The target is a MarR family winged helix-turn-helix transcriptional regulator from Eubacteriales, or possibly one domain of it: MEQIGRELFRSMMGLMQSLKDFSSAGPVTKSTMLLLFVIHQEAEQNVRENGIEGVTSSHLSSTMEVTKPAVSKAVSCLEERGFVERVNDELDRRRVYIRLTPEGERILEEARRSMLARIDRIVQKLGEQEAQEFIRLSRSFSQICQQMQESANIY

The starting design is an 87-residue minibinder: GPEIERLRREFQRLARQAARAEREANRRSEEYDRKKAEYYENGGESLELALEVILAGGAVVAANERALELTFRAMDTFTKLKEAQRQ

Folding the sequences together gives this model.
């Protein structure tokens, strides 16, 4: 019993490392991918509404429900990596539009395909039956852990 | 049209939810790292601390599962939105 507990602990630590490695794999993080998706969609929507390809920091802040300074920092990181560009409005110098560069569009599609392909390959290597069993066991483990946390908090 | 706007709103909602879920998963991962560090600082033999690490790890797994599910739903909705906009 105690030996099985130690083996479970080591297995969980290995799984956690694998999940961290999986999350960091690919050309960009999930957070970066999602922000690029939102910028792409909202910039395209603005073309439809106003004829201008781009989204303002205020619009991104409202859409993502994060502060303008946080949006500004995130956008600056994307710009340094060549994924987005800031373009001033010729009619109103205070208005700055953010949009994907061609490289940003390419990286977004690559990140999407890479993520899907890696998951599919894991299922192929495990086999469908084993993948379903892993899903079931993982959910059971998580439920047990959650129940134990709730019991510890009662007292 | 109305379908395109519905898909756009759904995509925005899912993207926000996915971003929030990812921040929660990161917070749980930081707590896990702290619990793990405490376990090793105390010699790496305390069963009570080992259990705390296991419990924190379960929370990270659950949070990451939710974040990943929401991310895939956002990507799927984005694909549907693009298909609708092409017609």
């Amino acid at each position: 019993m105690e030996q099985i507990g130690r083996e479970l602990f080591r297995s969980m630590m290995g799984l956690m490392q694998s999940l961290k490695d999986f999350s960091s794999a690919g050309p960009v993080t999930k957070s970066t991918m999602l922000l690029l998706f939102v910028i792409h969609q909202e910039a395209e929507q603005n073309v439809r509404e106003n004829g201008i390809e781009g989204v303002t920091s205020s619009h991104l802040s409202s859409t993502m429900e994060v502060t303008k300074p946080a949006v500004s920092k995130a956008v600056s990181c994307l710009e340094e990596r060549g994924f987005v560009e800031r373009v001033n409005d010729e009619l109103d110098r205070r208005r700055v539009y953010i949009r994907l560069t061609p490289e940003g569009e390419r990286i977004l599609e690559e990140a999407r395909r890479s993520m899907l392909a890696r998951i599919d390959r894991i299922v192929q290597k495990l086999g469908e039956q084993e993948a379903q069993e892993f899903i079931r066991l993982s959910r059971s483990f998580s439920q047990i852990c959650q129940q134990m946390q709730e019991s510890a908090n009662i007292y | 049209g109305p379908e395109i706007e519905r898909l756009r709103r759904e995509f925005q909602r899912l993207a926000r939810q996915a971003a929030r879920a990812e921040r929660e998963a990161n917070r749980r991962s930081e707590e896990y790292d702290r619990k793990k560090a405490e376990y090793y600082e105390n010699g790496g033999e305390s069963l009570e601390l080992a259990l705390e690490v296991i419990l924190a790890g379960g929370a990270v797994v659950a949070a990451n599962e939710r974040a990943l599910e929401l991310t895939f739903r956002a990507m799927d909705t984005f694909t549907k939105l693009k298909e609708a906009q092409r017609q």

The site is mostly helical, and the binder lays two helices across it. The target offers hydrophobic surface around F9, M13 and M16, around F37, M115 and L116, and near C145 and M148, along with charged residues such as K30, E42 and E44. All structures and outcomes here come from a prediction model rather than measurement, so real binding may differ.

## Round 1: Y32N and F78W

In the binder's first helix, Y32 lies against the target's M13 and M16. In the second, F78 rests on the target's F37 and H40. The sequence containing Y32N and F78W is predicted to bind about as tightly as the start, which remains the running best.

W78 keeps the same partners, while N32 only grazes M16. Either both substitutions are tolerated or their effects cancel.

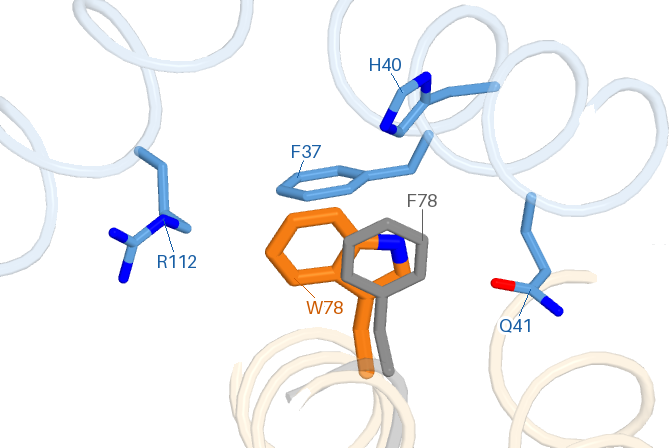
F78W beside the target's F37, H40, Q41 and R112, with the old side chain gray, the new one orange and target residues blue. Each close-up shows one of several predicted models, with close polar atoms joined by dashes; only those that persist from model to model count as bonds in the text.

## Round 2: L68V

L68, in the second helix, only brushes the target's M115. Compared with the running best, L68V produces equivalent predicted binding and is not kept.

The shorter valine has no lasting contact with the target, but the leucine probably offered little to lose.

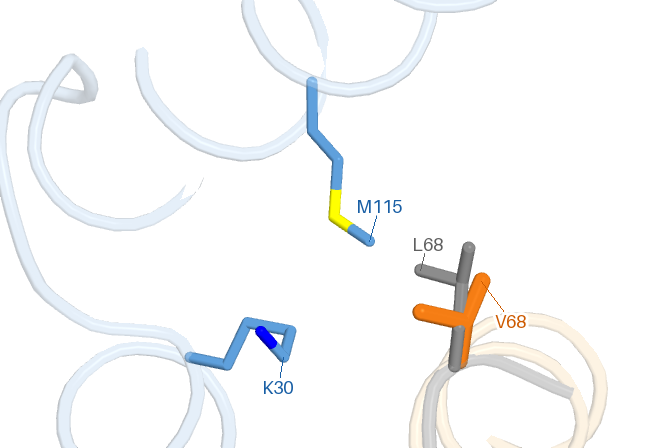
L68V with the target's K30 and M115.

## Round 3: A15E, L68M and F78D

A15, in the first helix, lightly touches the target's V38 and M64. L68 brushes the target's M115, and F78 covers its F37 and H40. The variant with A15E, L68M and F78D loses a great deal of predicted affinity and is dropped.

The model cannot place this binder with confidence. Two of the substitutions bring carboxylates to largely hydrophobic surroundings, where shedding water is costly. That is a plausible cause, though no single substitution can be blamed.

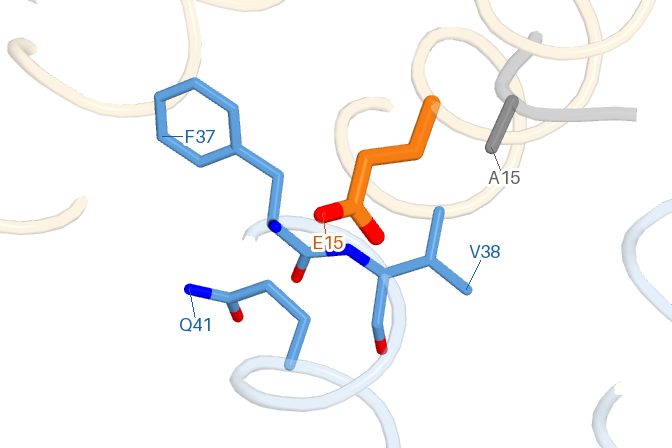
A15E with the target's F37, V38 and Q41.

## Round 4: Q12R

Q12, in the first helix, hydrogen bonds to the target's E42 and leans on its T63. If Q12R is tested, it should come out level with the running best, so glutamine stays.

R12 forms a salt bridge with E42, but the binder's R8 loses its own bridge to that glutamate. The design seems to trade one pairing for another.

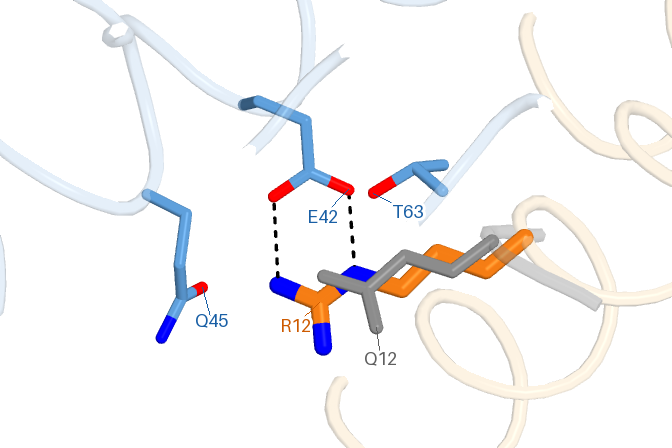
Q12R with the target's E42, Q45 and T63.

## Round 5: K36Y

K36, in the first helix, lies against the target's M13. The sequence containing K36Y is expected to bind with much the same strength, and the running best stands.

The tyrosine keeps M13 and also reaches the target's F9. Elsewhere, the binder's E22 loses its hydrogen bonds to the target's S31. The extra aromatic contact brings no net benefit.

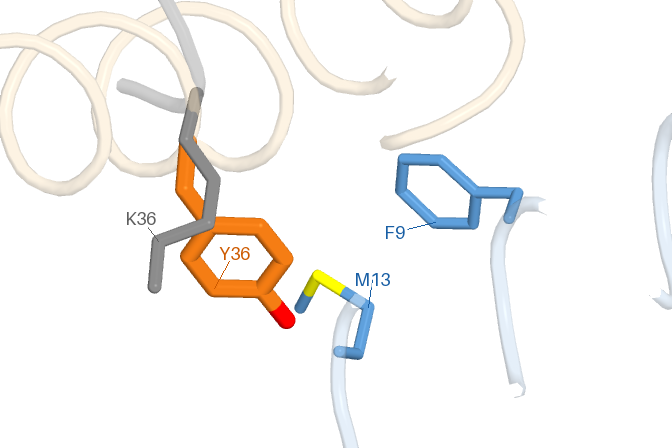
K36Y with the target's F9 and M13.

## Round 6: L47E

L47, near the start of the second helix, makes only glancing contact with the target's E2. L47E produces tighter predicted binding and becomes the running best.

The glutamate settles against the target's M1 and hydrogen bonds to its backbone. A polar group likely suits this exposed chain end better than a leucine with little to cover. The gain comes even though the binder's E22 again loses its hydrogen bonds to S31.

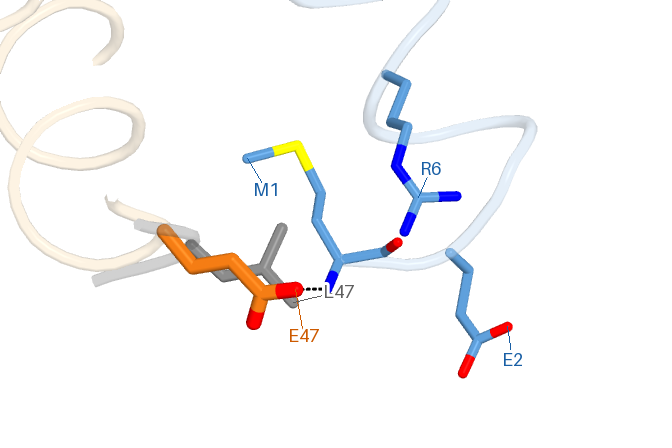
L47E with the target's M1, E2 and R6.

## Round 7: L55K

L55, in the second helix, nestles against the target's C145, M148 and Q149. The L55K variant loses affinity in the prediction and is set aside.

Lysine holds none of those contacts, probably because its charged tip favors water over this largely nonpolar patch. Farther away, the binder's R8 loses its salt bridge to the target's E42 and sits near the like-charged R48.

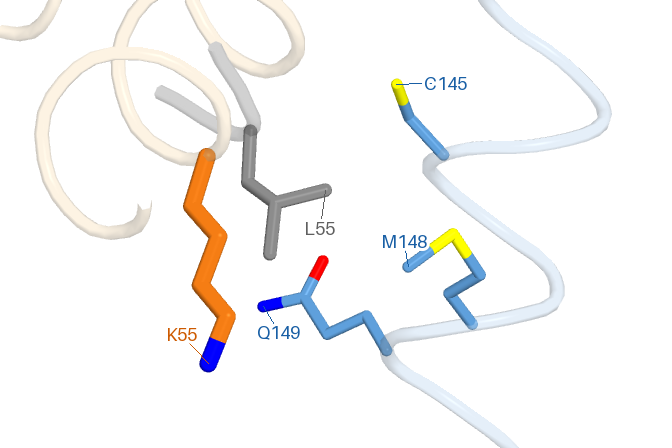
L55K with the target's C145, M148 and Q149.

## Round 8: E41D

The binder's E41, in the first helix, has no consistent partner on the target. E41D is expected to finish level with the running best and is not carried forward.

The aspartate stays clear of the target too. Shortening a side chain outside the interface while keeping its charge appears to matter little.

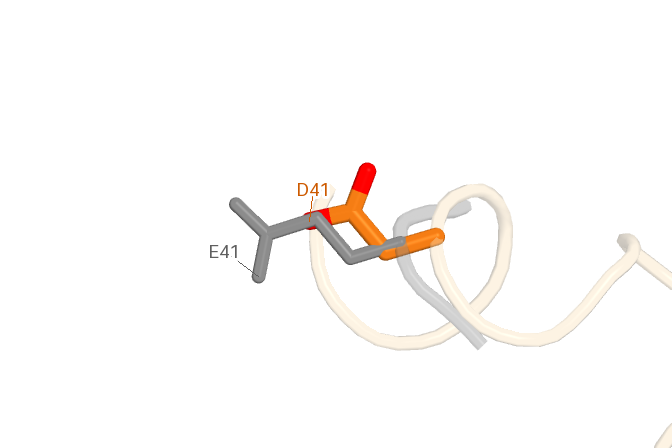
E41D, with no target residue near enough to draw.

## Round 9: E22K

E22, in the first helix, lies against the target's K30 and forms a salt bridge with it. The sequence containing E22K is predicted to bind far more loosely and is discarded.

No reliable bound arrangement emerges. The likely reason is that reversing the charge turns attraction to K30 into repulsion.

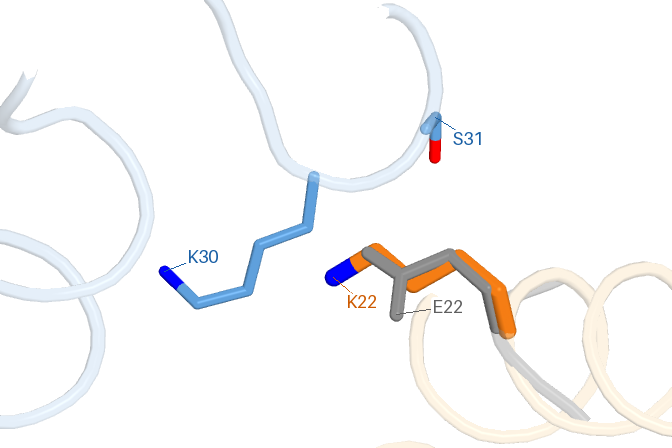
E22K with the target's K30 and S31.

## Round 10: F72Y

F72, in the second helix, sits on the target's M115, L116 and I119. Set against the running best, F72Y gives equivalent computed binding, so phenylalanine stays.

Tyrosine covers the same residues. The ring presumably does the work, and the added hydroxyl is accommodated without clear benefit.

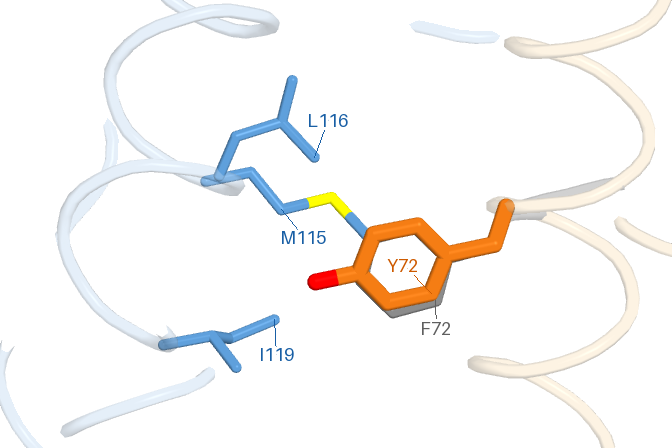
F72Y with the target's M115, L116 and I119.

## Round 11: E22R and D33A

Both positions make salt bridges from the first helix, E22 to the target's K30 and D33 to its K20. The variant with E22R and D33A suffers a large loss of predicted affinity and is not kept.

Again the model finds no convincing placement. A positive charge facing K30 could be enough, given round 9, so the cost of D33A remains unknown.

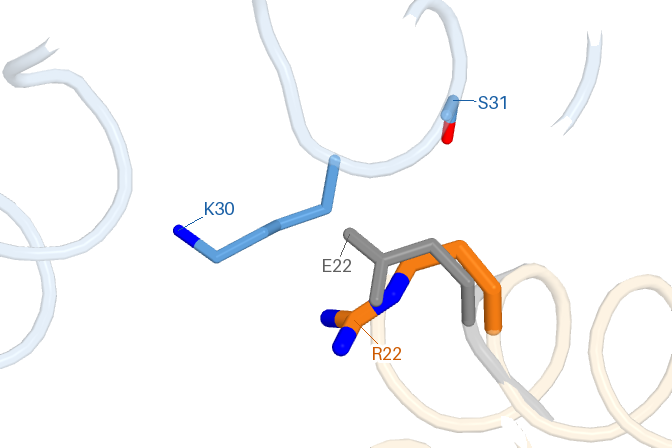
E22R with the target's K30 and S31.

## Round 12: K82V

K82, late in the second helix, hydrogen bonds to the target's Q41 and forms a salt bridge with its E44. If K82V is tested, it should roughly match the running best, which is left unchanged.

Valine only skims the target's H40 and Q41. The lysine's polar contacts apparently add little overall, as is common for salt bridges exposed to water.

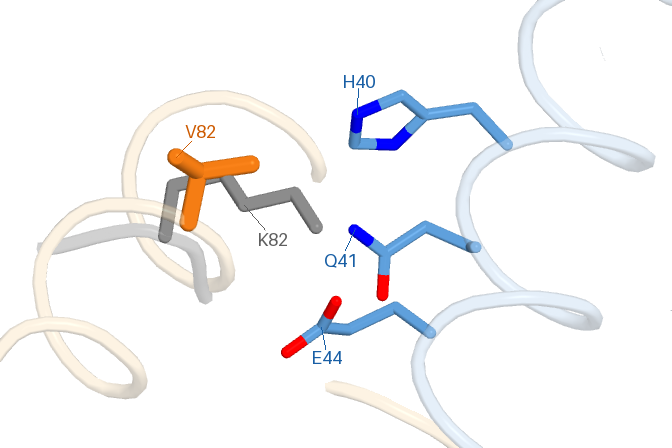
K82V with the target's H40, Q41 and E44.

## Round 13: F72G

This round returns to F72 and its contacts with the target's M115, L116 and I119. The sequence containing F72G is modelled as binding much more loosely and is dropped.

Glycine leaves that patch uncovered, and the binder's Q12 and R16 lose contacts around the target's T63 and M64. Since tyrosine is tolerated here, the missing ring is the likely cause, perhaps compounded by glycine's tendency to weaken helices.

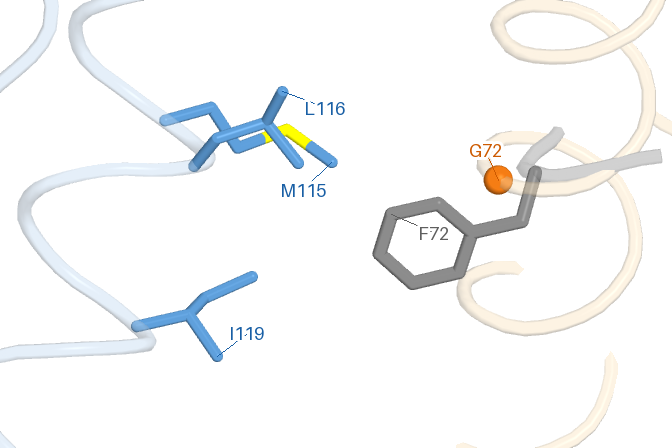
F72G with the target's M115, L116 and I119.

## Round 14: Y40W and V60A

Y40, in the first helix, rests on the target's M13, and V60, in the second, on its M16. Together, Y40W and V60A produce looser predicted binding than the running best, and neither is kept.

The tryptophan makes only faint contact with M13, while alanine still meets M16 with a smaller side chain. Either could loosen the fit around these methionines.

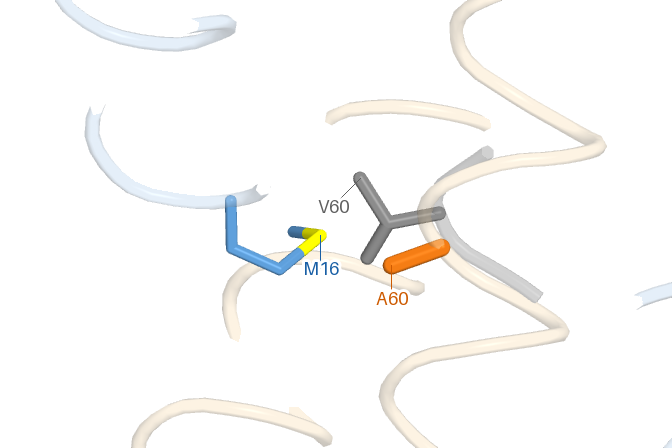
V60A with the target's M16.

## Round 15: E65Q and K82E

The binder's E65, in the second helix, forms a salt bridge with the target's R139. K82 pairs with the target's Q41 and E44. The variant with E65Q and K82E gains predicted affinity and becomes the running best.

Both salt bridges disappear. Q65 lightly touches the target's I135, S138, R139 and S142, and E82 sits near the like-charged E44. The binder's Y32 picks up the target's M12, but these contacts do not readily explain the gain, and neither substitution can take the credit alone.

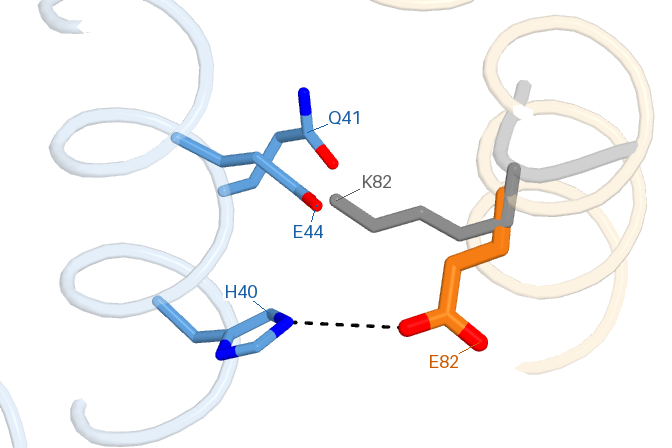
K82E with the target's H40, Q41 and E44.

## Round 16: R8Y, K36L and V61I

In the first helix, R8 forms a salt bridge with the target's E42 and leans on Q45, while K36 touches the target's M13 close to the like-charged K20. In the second, V61 only grazes the target's L15, M16, S138 and S142. With R8Y, K36L and V61I, the design is expected to come out ahead, and it takes over as the running best.

Y8 hydrogen bonds to E42 and lies against both E42 and Q45. L36 keeps M13 without bringing a positive charge near K20. The larger I61 fits against the target's L15, M16 and F141. Closer packing and less repulsion could both contribute, though the substitutions are not tested separately.

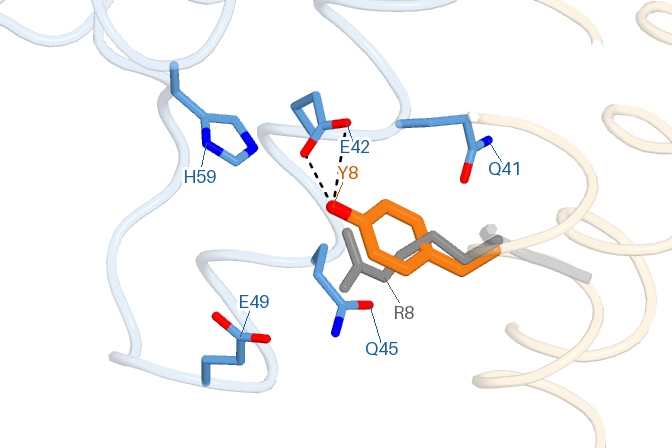
R8Y with the target's Q41, E42, Q45, E49 and H59.

## Round 17: S29N and E82K

S29, in the first helix, sits at the fringe of the target's K20. In the current running best, E82 lies against the target's H40 and hydrogen bonds to H40 and Q41. The sequence containing S29N and E82K is predicted to bind more loosely and is set aside.

N29 makes no lasting contact. K82 regains the salt bridge to the target's E44 and keeps a bond to H40, but not to Q41. This fits round 12 in suggesting that the bridge is worth little, although S29N may account for some or all of the loss.

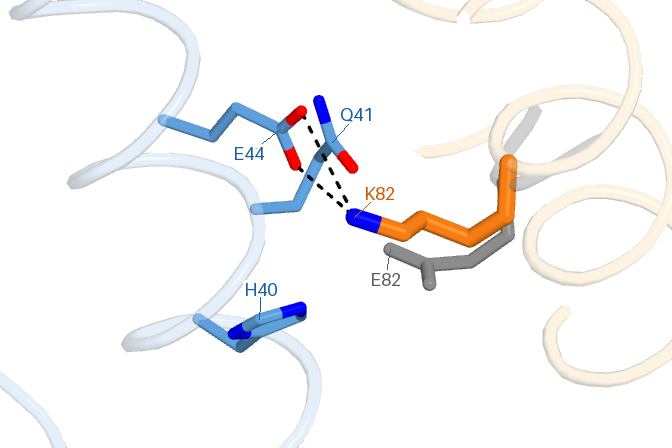
E82K with the target's H40, Q41 and E44.

## Round 18: M75A

M75, in the second helix, spans the target's F37, R112, M115 and L116. M75A weakens predicted binding relative to the running best, so methionine stays.

Alanine reaches only F37. It probably leaves a gap that the long, flexible methionine fills.

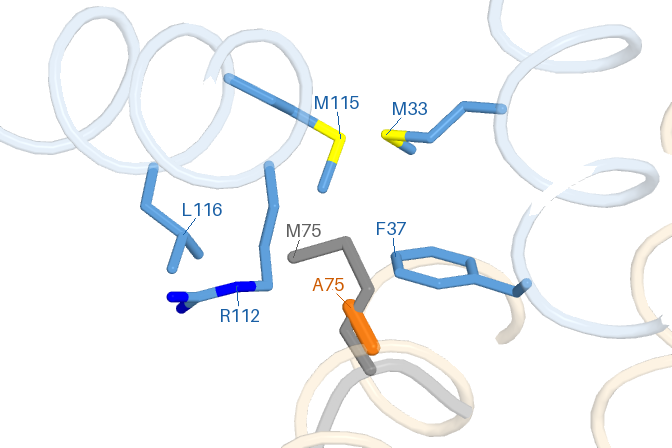
M75A with the target's M33, F37, R112, M115 and L116.

## What the target wants

The best design comes from round 16 and carries R8Y, K36L, L47E, V61I, E65Q and K82E. It has a confidently modelled interface and is predicted to bind far better than the start: GPEIERLYREFQRLARQAARAEREANRRSEEYDRKLAEYYENGGESEELALEVILAGGAVIAANQRALELTFRAMDTFTKLEEAQRQ

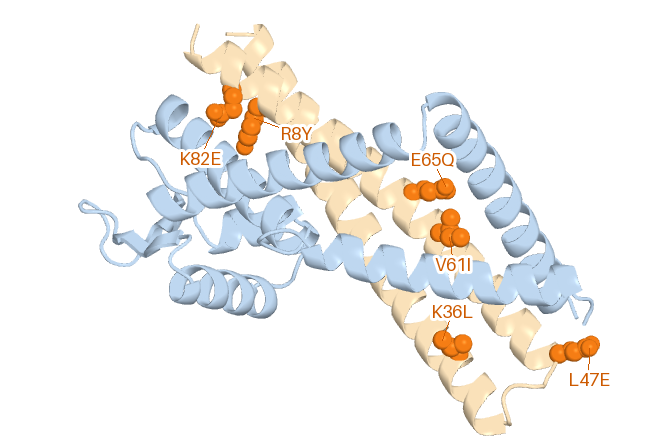
The final complex, with the target pale blue, the binder pale orange and side chains that differ from the start as orange spheres.

The predictions favor hydrophobic coverage from the second helix: an aromatic ring at 72 against the target's M115, L116 and I119, a long nonpolar side chain at 75 reaching its F37 and L116, and leucine at 55 by its C145 and M148. They also favor an acid at 22, facing the target's K30, and glutamate at 47, by its M1.

Other preferences rest on combined substitutions and are less certain. These include tyrosine at 8 by the target's E42, leucine at 36 on its M13, isoleucine at 61 against its L15, M16 and F141, and glutamine at 65 together with glutamate at 82. Position 78 appears to accept either phenylalanine or tryptophan against the target's F37 and H40.

The predictions argue against a positive charge at 22, lysine at 55, stripping back the side chains at 72 or 75 and, more tentatively, acids at 15 and 78. Salt bridges need judging individually: reversing the charge opposite the target's K30 is very costly in the model, while the best design does without the bridges to its E44 and R139.